# Reading a nanobody interface, substitution by substitution

The target is a gamma-glutamylcyclotransferase AIG2-like domain-containing protein from an Acidobacteriota bacterium, possibly just one domain of it. The site lies in loops that mix aromatic, aliphatic, polar and charged side chains.

Target sequence: MPCAHRHTRSPPRTYPGHRRPRNPRAQAWREPELGCDAVRKNRGTPVGRDKVGPRRERLFVYGTLRRGFALHPLLRKLAVRYVGRGKIQGHLYDLGRFPGAVPSSSPQNKITGEVYELSNPDKQLEELDRAEEYHREQPRNSLFVRRLSLVRLENGRRFKAWVYFLPRRPSKARPIHDGDYAKTHPRRF

Starting nanobody: QVQLVESGGGSVQAGGSLRLSCAASGQISFLFTVGWFRQAPGKEREGVAALNLVFGDPYYADSVKGRFTVSLDNAKNTVYLQMNSLKPEDTALYYCAASLRYVPDWRKASAYQYWGQGTQVTVSA

Structure prediction before any mutation:
């Protein structure tokens, strides 16, 4: 589907020329588009911090950003706030140095991880995008892509959080069938 | 620290084939991409082929598409460049290079941190 709502005649925001209509009728993760418009209702509007209070955006991490793994110091440097443990739908793969997730529409495929609150999401996500090799202008050339996904916390709360997914299924990676990187890889506290 | 050793170069008549090998050793579980580069006398070094080790995607320069094939032997930690239908213009010193990071532009030599010493390929008319 072409970018919806283009028929609104307001001055268009810059249209960077990239598209996401690969197979627009395919099921998995179609509601959020790659690139410029993975959206909740009000995400299409640039929100200045002085217009509305800080947005309560969240990050779900399932791999080396988790507590006790190699990249967790980045989250401590960014001063994100721990929210809780939870799960998303997806398939988890072991890539050797780190895991990677692919979205799944199947409720049987879950990935265990941790949720953090972002106090300054524009700056914090910029740093995380760099660390995860997400290139918004060239998502096909990215190692990970960032999308919103529904998270269920252990306490039953549900909300959307940012997740770094592989752009496609890896060709030579072992599945982590129980979806929990920490069960197959030792933590270092 | 990663070490790369090329082998398999040599002399061959036009239309022939050679297989180059790039044996990797050291901390190789961190490699993302292996690239093949070549430099002919008096020319700039150019990218020939590359293999993304995470997704398995091969890349080729237009001048070698359909003639060259890049592949990986995981058990031997070796990347191969099979070169078929060789032409005199393929004559060059061939280098293997590796990156610990994702390489958006596989042709860009500065994206690769480890380099082999090169192996000569000579194709006579």
């Amino acid at each position: 589907m072409p970018c919806a709502h283009r028929h609104t005649r307001s001055p268009p925001r810059t249209y960077p020329g990239h598209r996401r209509p690969r197979n627009p009728r395919a099921q998995a993760w179609r509601e959020p588009e790659l690139g410029c418009d993975a959206v909740r209702k009000n995400r299409g509007t640039p929100v200045g911090r002085d217009k509305v209070g800080p947005r309560r955006e969240r990050l779900f991490v399932y791999g080396t950003l988790r507590r006790g793994f190699a990249l967790h110091p980045l989250l401590r440097k960014l001063a994100v706030r721990y929210v809780g443990r939870g799960k998303i739908q997806g398939h988890l793969y072991d890539l050797g140095r780190f895991p990677g997730a692919v979205p799944s529409s199947s409720p049987q495929n879950k990935i265990t991880g941790e949720v953090y609150e972002l106090s300054n999401p524009d700056k914090q996500l910029e740093e995380l995008d760099r660390a995860e090799e997400y290139h918004r202008e060239q998502p096909r050339n990215s190692l990970f892509v960032r999308r919103l996904s529904l998270v269920r916390l252990e306490n039953g709360r549900r909300f959307k959080a940012w997740v770094y997914f592989l752009p496609r299924r890896p060709s030579k990676a072992r599945p982590i069938h129980d979806g929990d990187y920490a069960k197959t890889h030792p933590r270092r506290f | 620290q990663v070490q790369l050793v090329e082998s398999g170069g040599g002399s061959v008549q036009a239309g022939g084939s050679l297989r180059l090998s790039c044996a990797a050793s050291g901390q190789i579980s961190f490699l993302f991409t292996v690239g093949w580069f070549r430099q002919a006398p008096g020319k700039e070094r150019e990218g020939v082929a590359a293999l993304n080790l995470v997704f398995g995607d091969p890349y080729y320069a237009d001048s070698v598409k359909g003639r060259f094939t890049v592949s990986l032997d995981n058990a031997k930690n070796t990347v191969y460049l099979q070169m078929n239908s060789l032409k005199p213009e393929d004559t060059a010193l061939y280098y293997c290079a590796a990156s610990l990071r994702y390489v958006p532009d596989w042709r860009k030599a500065s994206a690769y941190q480890y380099w082999g010493q090169g192996t000569q390929v000579t194709v006579s008319a």

Residues are numbered sequentially along each chain, not by an antibody scheme. All structures and effects on binding here are computed, not measured. Each trial alters the parent, the best design so far. The first parent has no reliably modelled pose.

## Trial 1

Q: What does F32M + P104R + W106P do?

A: The variant is predicted to bind far better and becomes the parent. A pose emerges, with Met32 in CDR1 against target Phe98 and Leu143. In CDR3, Arg104 rests on target His135 and hydrogen-bonds to target Gln138, while Pro106 makes no lasting contact. Both nonpolar and polar pairing plausibly help, but no substitution can be credited alone.

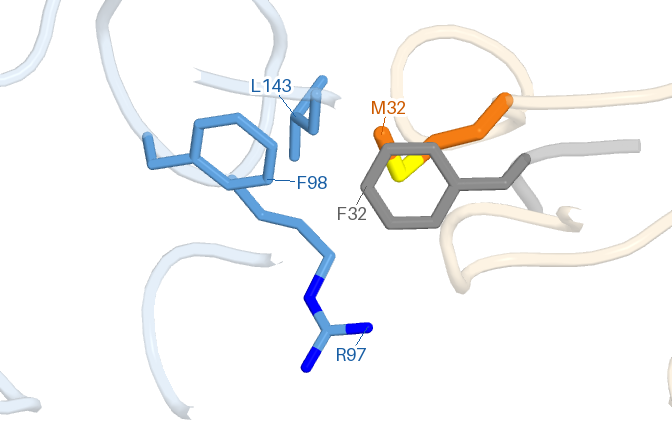
F32M beside target Arg97, Phe98 and Leu143, with the old side chain gray, the new one orange and target residues blue. Dashes in these pictures mark polar contacts in a single prediction; the discussion ignores those that don't recur across predictions.

## Trial 2

Q: How does F55I in CDR2 fare?

A: It scores far below the parent. Phe55 lies against target Leu143, Leu166, Pro167 and Arg168; with isoleucine, no reliable pose remains. A shorter, branched side chain probably cannot cover this broad patch.

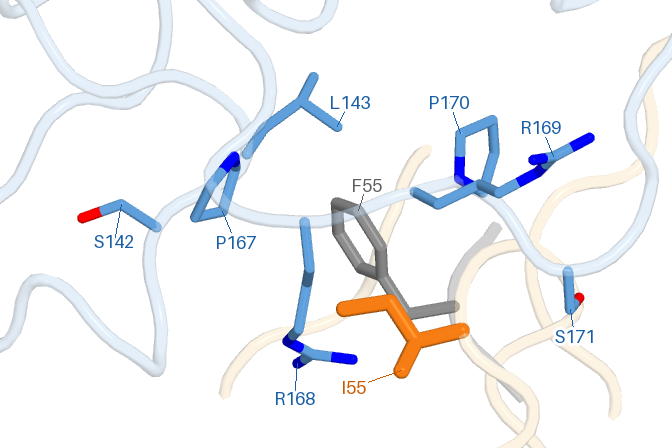
F55I laid onto the parent's pose, near target Leu143, Pro167 and Arg168.

## Trial 3

Q: What follows from G56I in CDR2?

A: The calculation strongly disfavors it. Ile56 touches target Ser171, but the backbone hydrogen bonds from binder Gly56 and Val54 to that serine disappear. Glycine may permit a backbone shape that isoleucine resists.

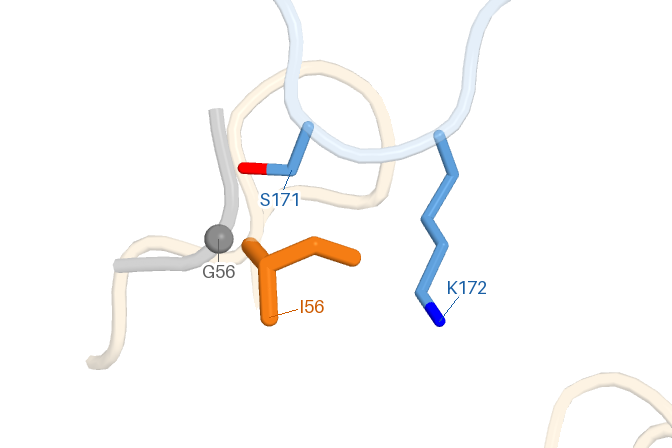
G56I beside target Ser171 and Lys172.

## Trial 4

Q: Does Y59F in CDR2 matter?

A: It scores about level with the parent, which stays. Neither ring makes steady contact with the target, so the hydroxyl seems dispensable in this pose.

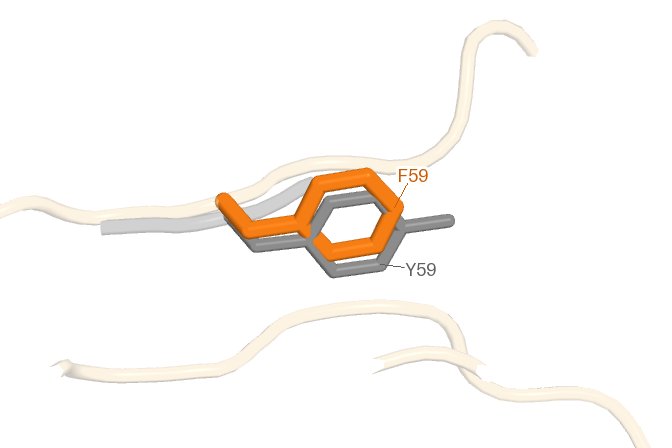
Y59F, with no target residue close enough to draw.

## Trial 5

Q: What about P58Y + Y59F + L100I?

A: This set is predicted to bind better and is carried forward. The pose shifts. Where Pro58 made no steady contact, Tyr58 lies against target Arg30 and forms a backbone-to-backbone hydrogen bond with it. Phe59 now meets target Ala28 and Trp29, and binder Thr33, Ala50 and Asn52 also gather on that tryptophan. In CDR3, Ile100 keeps leucine's backbone bond to target Arg97 and adds packing.

Enclosing the large indole ring plausibly helps. Y59F alone was neutral, so the gain seems to need at least one of its companions.

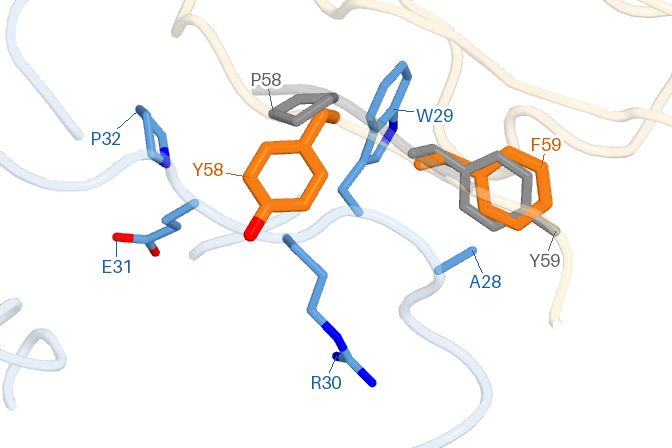
P58Y + Y59F near target Ala28, Trp29 and Arg30, with the old binder laid onto the new pose.

## Trial 6

Q: How does A50M + Y58N + Y102V compare?

A: It scores far below the parent and has no dependable pose. In the parent, Ala50 touches target Trp29, Tyr58 holds target Arg30, and Tyr102 in CDR3 covers target Ser142 and Leu143. Crowding at 50 or the loss of either ring could be responsible.

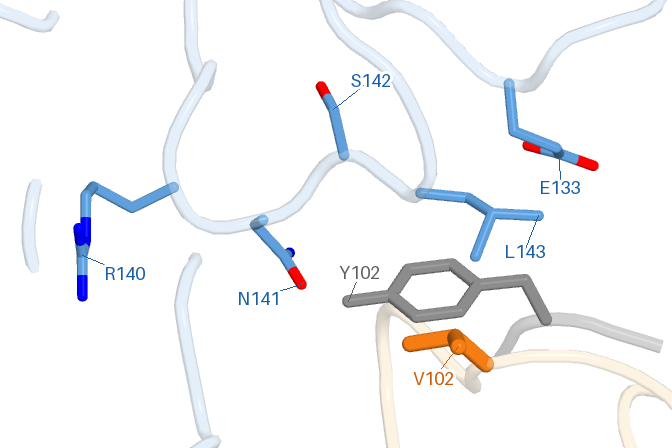
Y102V laid onto the parent's pose, near target Glu133, Ser142 and Leu143.

## Trial 7

Q: What is the effect of F30S + Y58P + P106F?

A: Predicted binding is worse. Ser30 in CDR1 keeps phenylalanine's contact with target Arg97 but not with target Gly96. Pro58 loses target Arg30, and Phe106 loses the contact that Pro106 now has with target Ala28 and Trp29. The pose shifts, and although binder Tyr102 reaches target Glu133, binder Thr33, Ala50 and Asn52 leave the tryptophan, a likely cost.

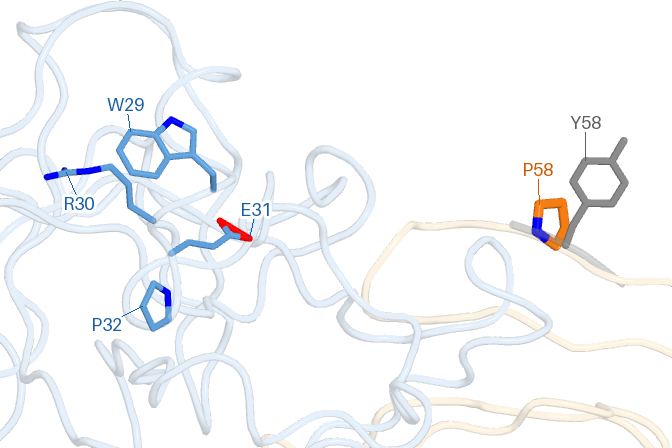
Y58P near target Trp29, Arg30, Glu31 and Pro32.

## Trial 8

Q: And F30R + Y58P + P106F?

A: The calculation disfavors this set strongly. The pose again shifts, with the same losses around target Trp29 and Arg30. Only binder position 30 differs from trial 7, and its arginine sits against target Arg97. Repulsion between the positive charges probably explains the larger drop.

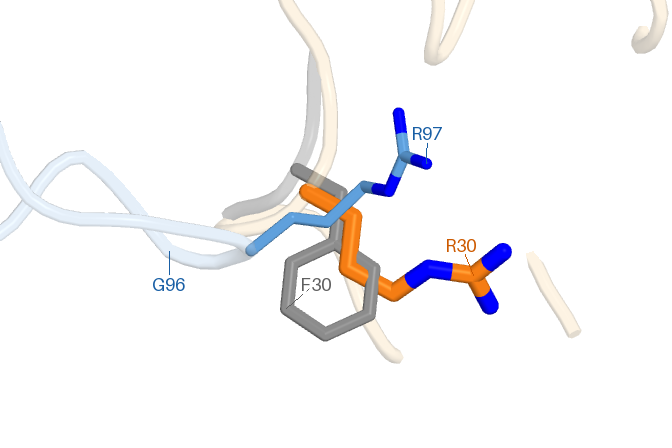
F30R beside target Gly96 and Arg97.

## Trial 9

Q: Where does V54F + Y102L + P106A land?

A: It scores far below the parent, without a credible pose. The parent's Val54 in CDR2 bonds through its backbone to target Ser171, Tyr102 covers target Ser142 and Leu143, and Pro106 meets target Ala28 and Trp29. Three contact points change together, so the cause is unresolved.

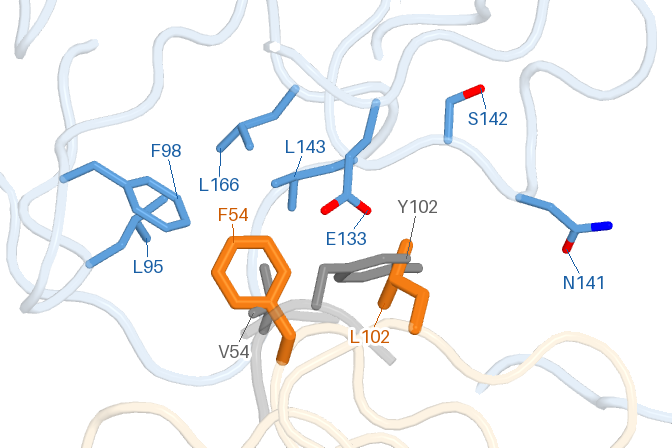
V54F + Y102L near target Phe98, Ser142, Leu143 and Leu166.

## Trial 10

Q: What does N52S in CDR2 change?

A: The variant is predicted to bind worse. Serine still touches target Trp29, as asparagine does. Binder Val103 also gains contact with that ring, and binder Tyr102 hydrogen-bonds to target Asn141. These contacts do not explain the decline.

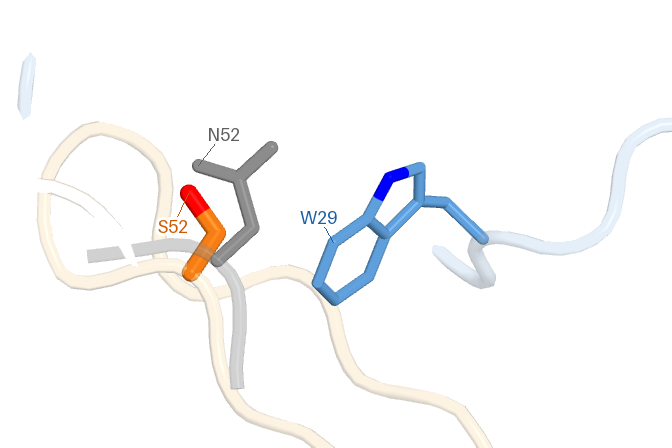
N52S beside target Trp29.

## Trial 11

Q: How is A50D in CDR2 judged?

A: It is heavily disfavored by the calculation. Alanine touches target Trp29, whereas aspartate finds no steady partner. The pose shifts, and binder Thr33, Asn52 and Asp57 lose the tryptophan too. A charged group is probably costly to bury beside this ring.

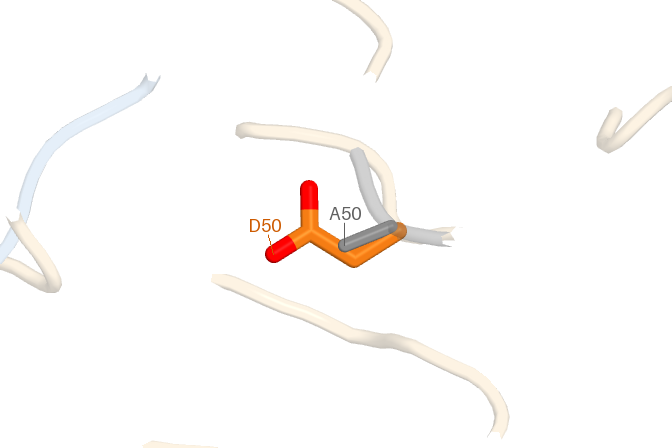
A50D, with the old binder laid onto the new pose and no target residue close enough to draw.

## Trial 12

Q: What happens with V54S?

A: Predicted binding is far worse, and no reliable pose survives. Val54 bonds to target Ser171 through backbone atoms that serine also has, so the contacts alone give no explanation. Valine's branched side chain may help shape the loop.

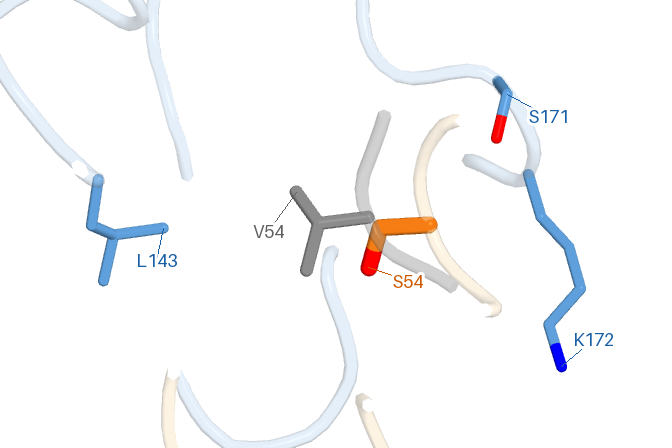
V54S laid onto the parent's pose, near target Leu143, Ser171 and Lys172.

## Trial 13

Q: How does F55M perform?

A: It scores far below the parent. Methionine keeps target Pro167 and Arg168 and adds target Pro170, but gives up target Leu143 and Leu166. Binder Met32 also loses that Leu143 contact, and binder Arg104 its backbone bond to target Asn141. New contacts from binder Val54 and Tyr102 do not compensate. Together with F55I, this suggests that the patch wants a flat ring, beyond simple hydrophobicity.

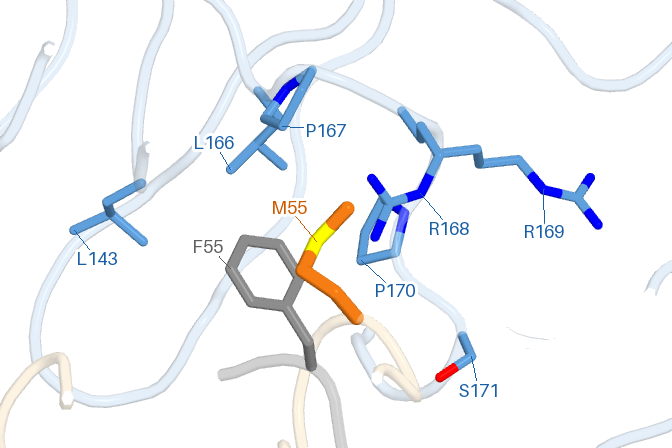
F55M near target Leu143, Leu166, Pro167, Arg168 and Pro170.

## Trial 14

Q: What comes of R104Y?

A: The calculation disfavors it. Tyrosine keeps the packing on target His135 and the backbone bond to target Asn141, but loses arginine's hydrogen bonds to target Gln138 and Trp29. Added packing, including binder Val103 on the tryptophan, apparently cannot replace them.

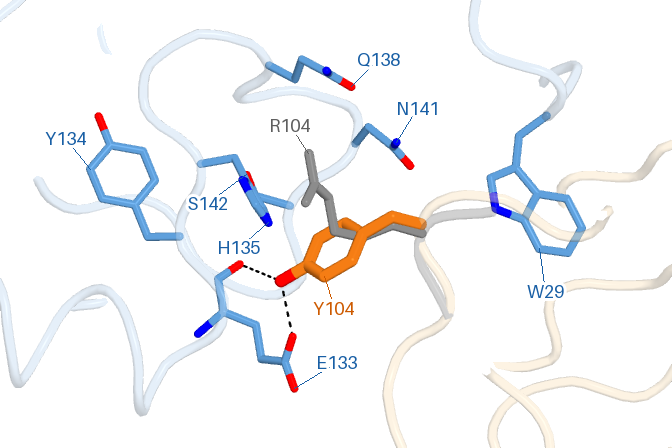
R104Y near target Trp29, His135, Gln138 and Asn141.

## Trial 15

Q: What does Y102F do?

A: It scores above the parent and replaces it. Phe102 keeps tyrosine's contacts with target Ser142 and Leu143 and adds target Glu133 and Asn141. Binder Val103 gains target Trp29, while binder Phe55 loses target Leu143. Without a hydroxyl to accommodate, the ring may settle more snugly.

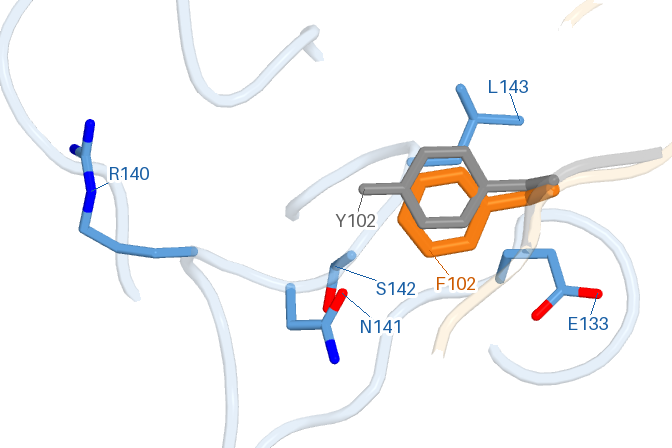
Y102F near target Glu133, Asn141, Ser142 and Leu143.

## Trial 16

Q: How does D57E + Y58H + R104L fare?

A: It is predicted to bind far worse. Glu57 in CDR2 keeps the salt bridge to target Arg168 but loses aspartate's packing on target Trp29, Arg30 and Glu31. His58 has none of tyrosine's steady contacts. Leu104 touches target His135 and Asn141 without arginine's hydrogen bonds. The pose shifts, and binder Thr33, Ala50 and Asn52 leave the tryptophan. Any of the substitutions could contribute.

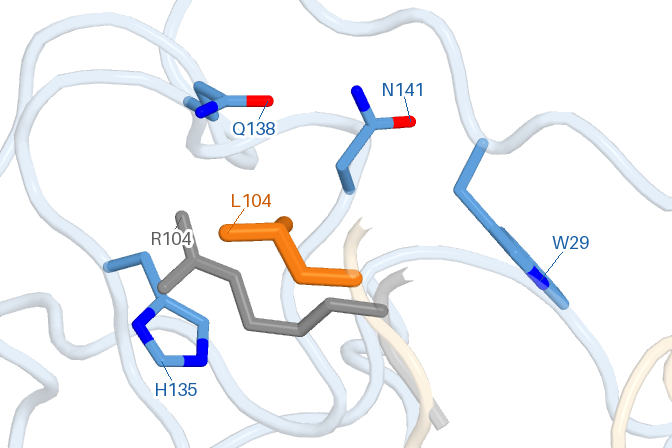
R104L near target Trp29, His135, Gln138 and Asn141.

## What this target wants

The best design comes from trial 15 and is predicted to bind far better than the start, with a confidently modelled interface. It carries F32M + P58Y + Y59F + L100I + Y102F + P104R + W106P.

Final nanobody: QVQLVESGGGSVQAGGSLRLSCAASGQISFLMTVGWFRQAPGKEREGVAALNLVFGDYFYADSVKGRFTVSLDNAKNTVYLQMNSLKPEDTALYYCAASIRFVRDPRKASAYQYWGQGTQVTVSA

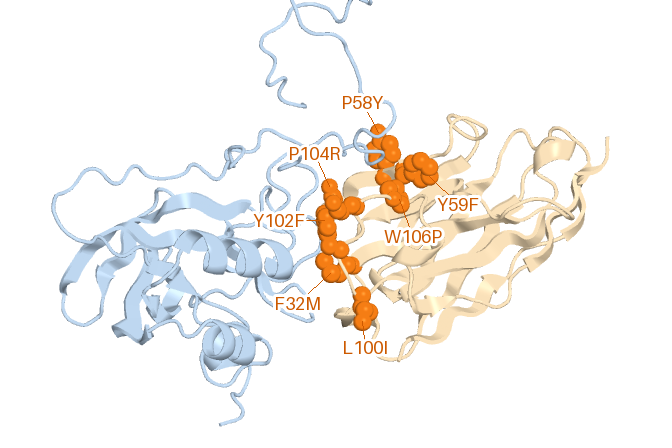
The final complex, with the target pale blue, the binder pale orange and side chains that differ from the start as orange spheres.

The predictions favor enclosing target Trp29 with binder Thr33, Ala50, Asn52, Asp57, Phe59, Val103 and Pro106, while Tyr58 holds the neighboring target backbone. They also favor phenylalanine at binder 55, against target Leu166 to Arg168, and at 102, against target Glu133 and Asn141 to Leu143. Met32, Phe30 and Ile100 cover target Gly96 to Phe98, though their individual worth is untested.

For polar contacts, the modelled interface uses binder Arg104 at target His135 and Gln138, binder Asp57 at target Arg168, and the backbone of binder Val54 at target Ser171, with Gly56 best retained.

In the binder, the calculations argue against aspartate at 50, serine at 52 or 54, isoleucine or methionine at 55, isoleucine at 56, tyrosine at 104, and a positive charge at 30 facing target Arg97.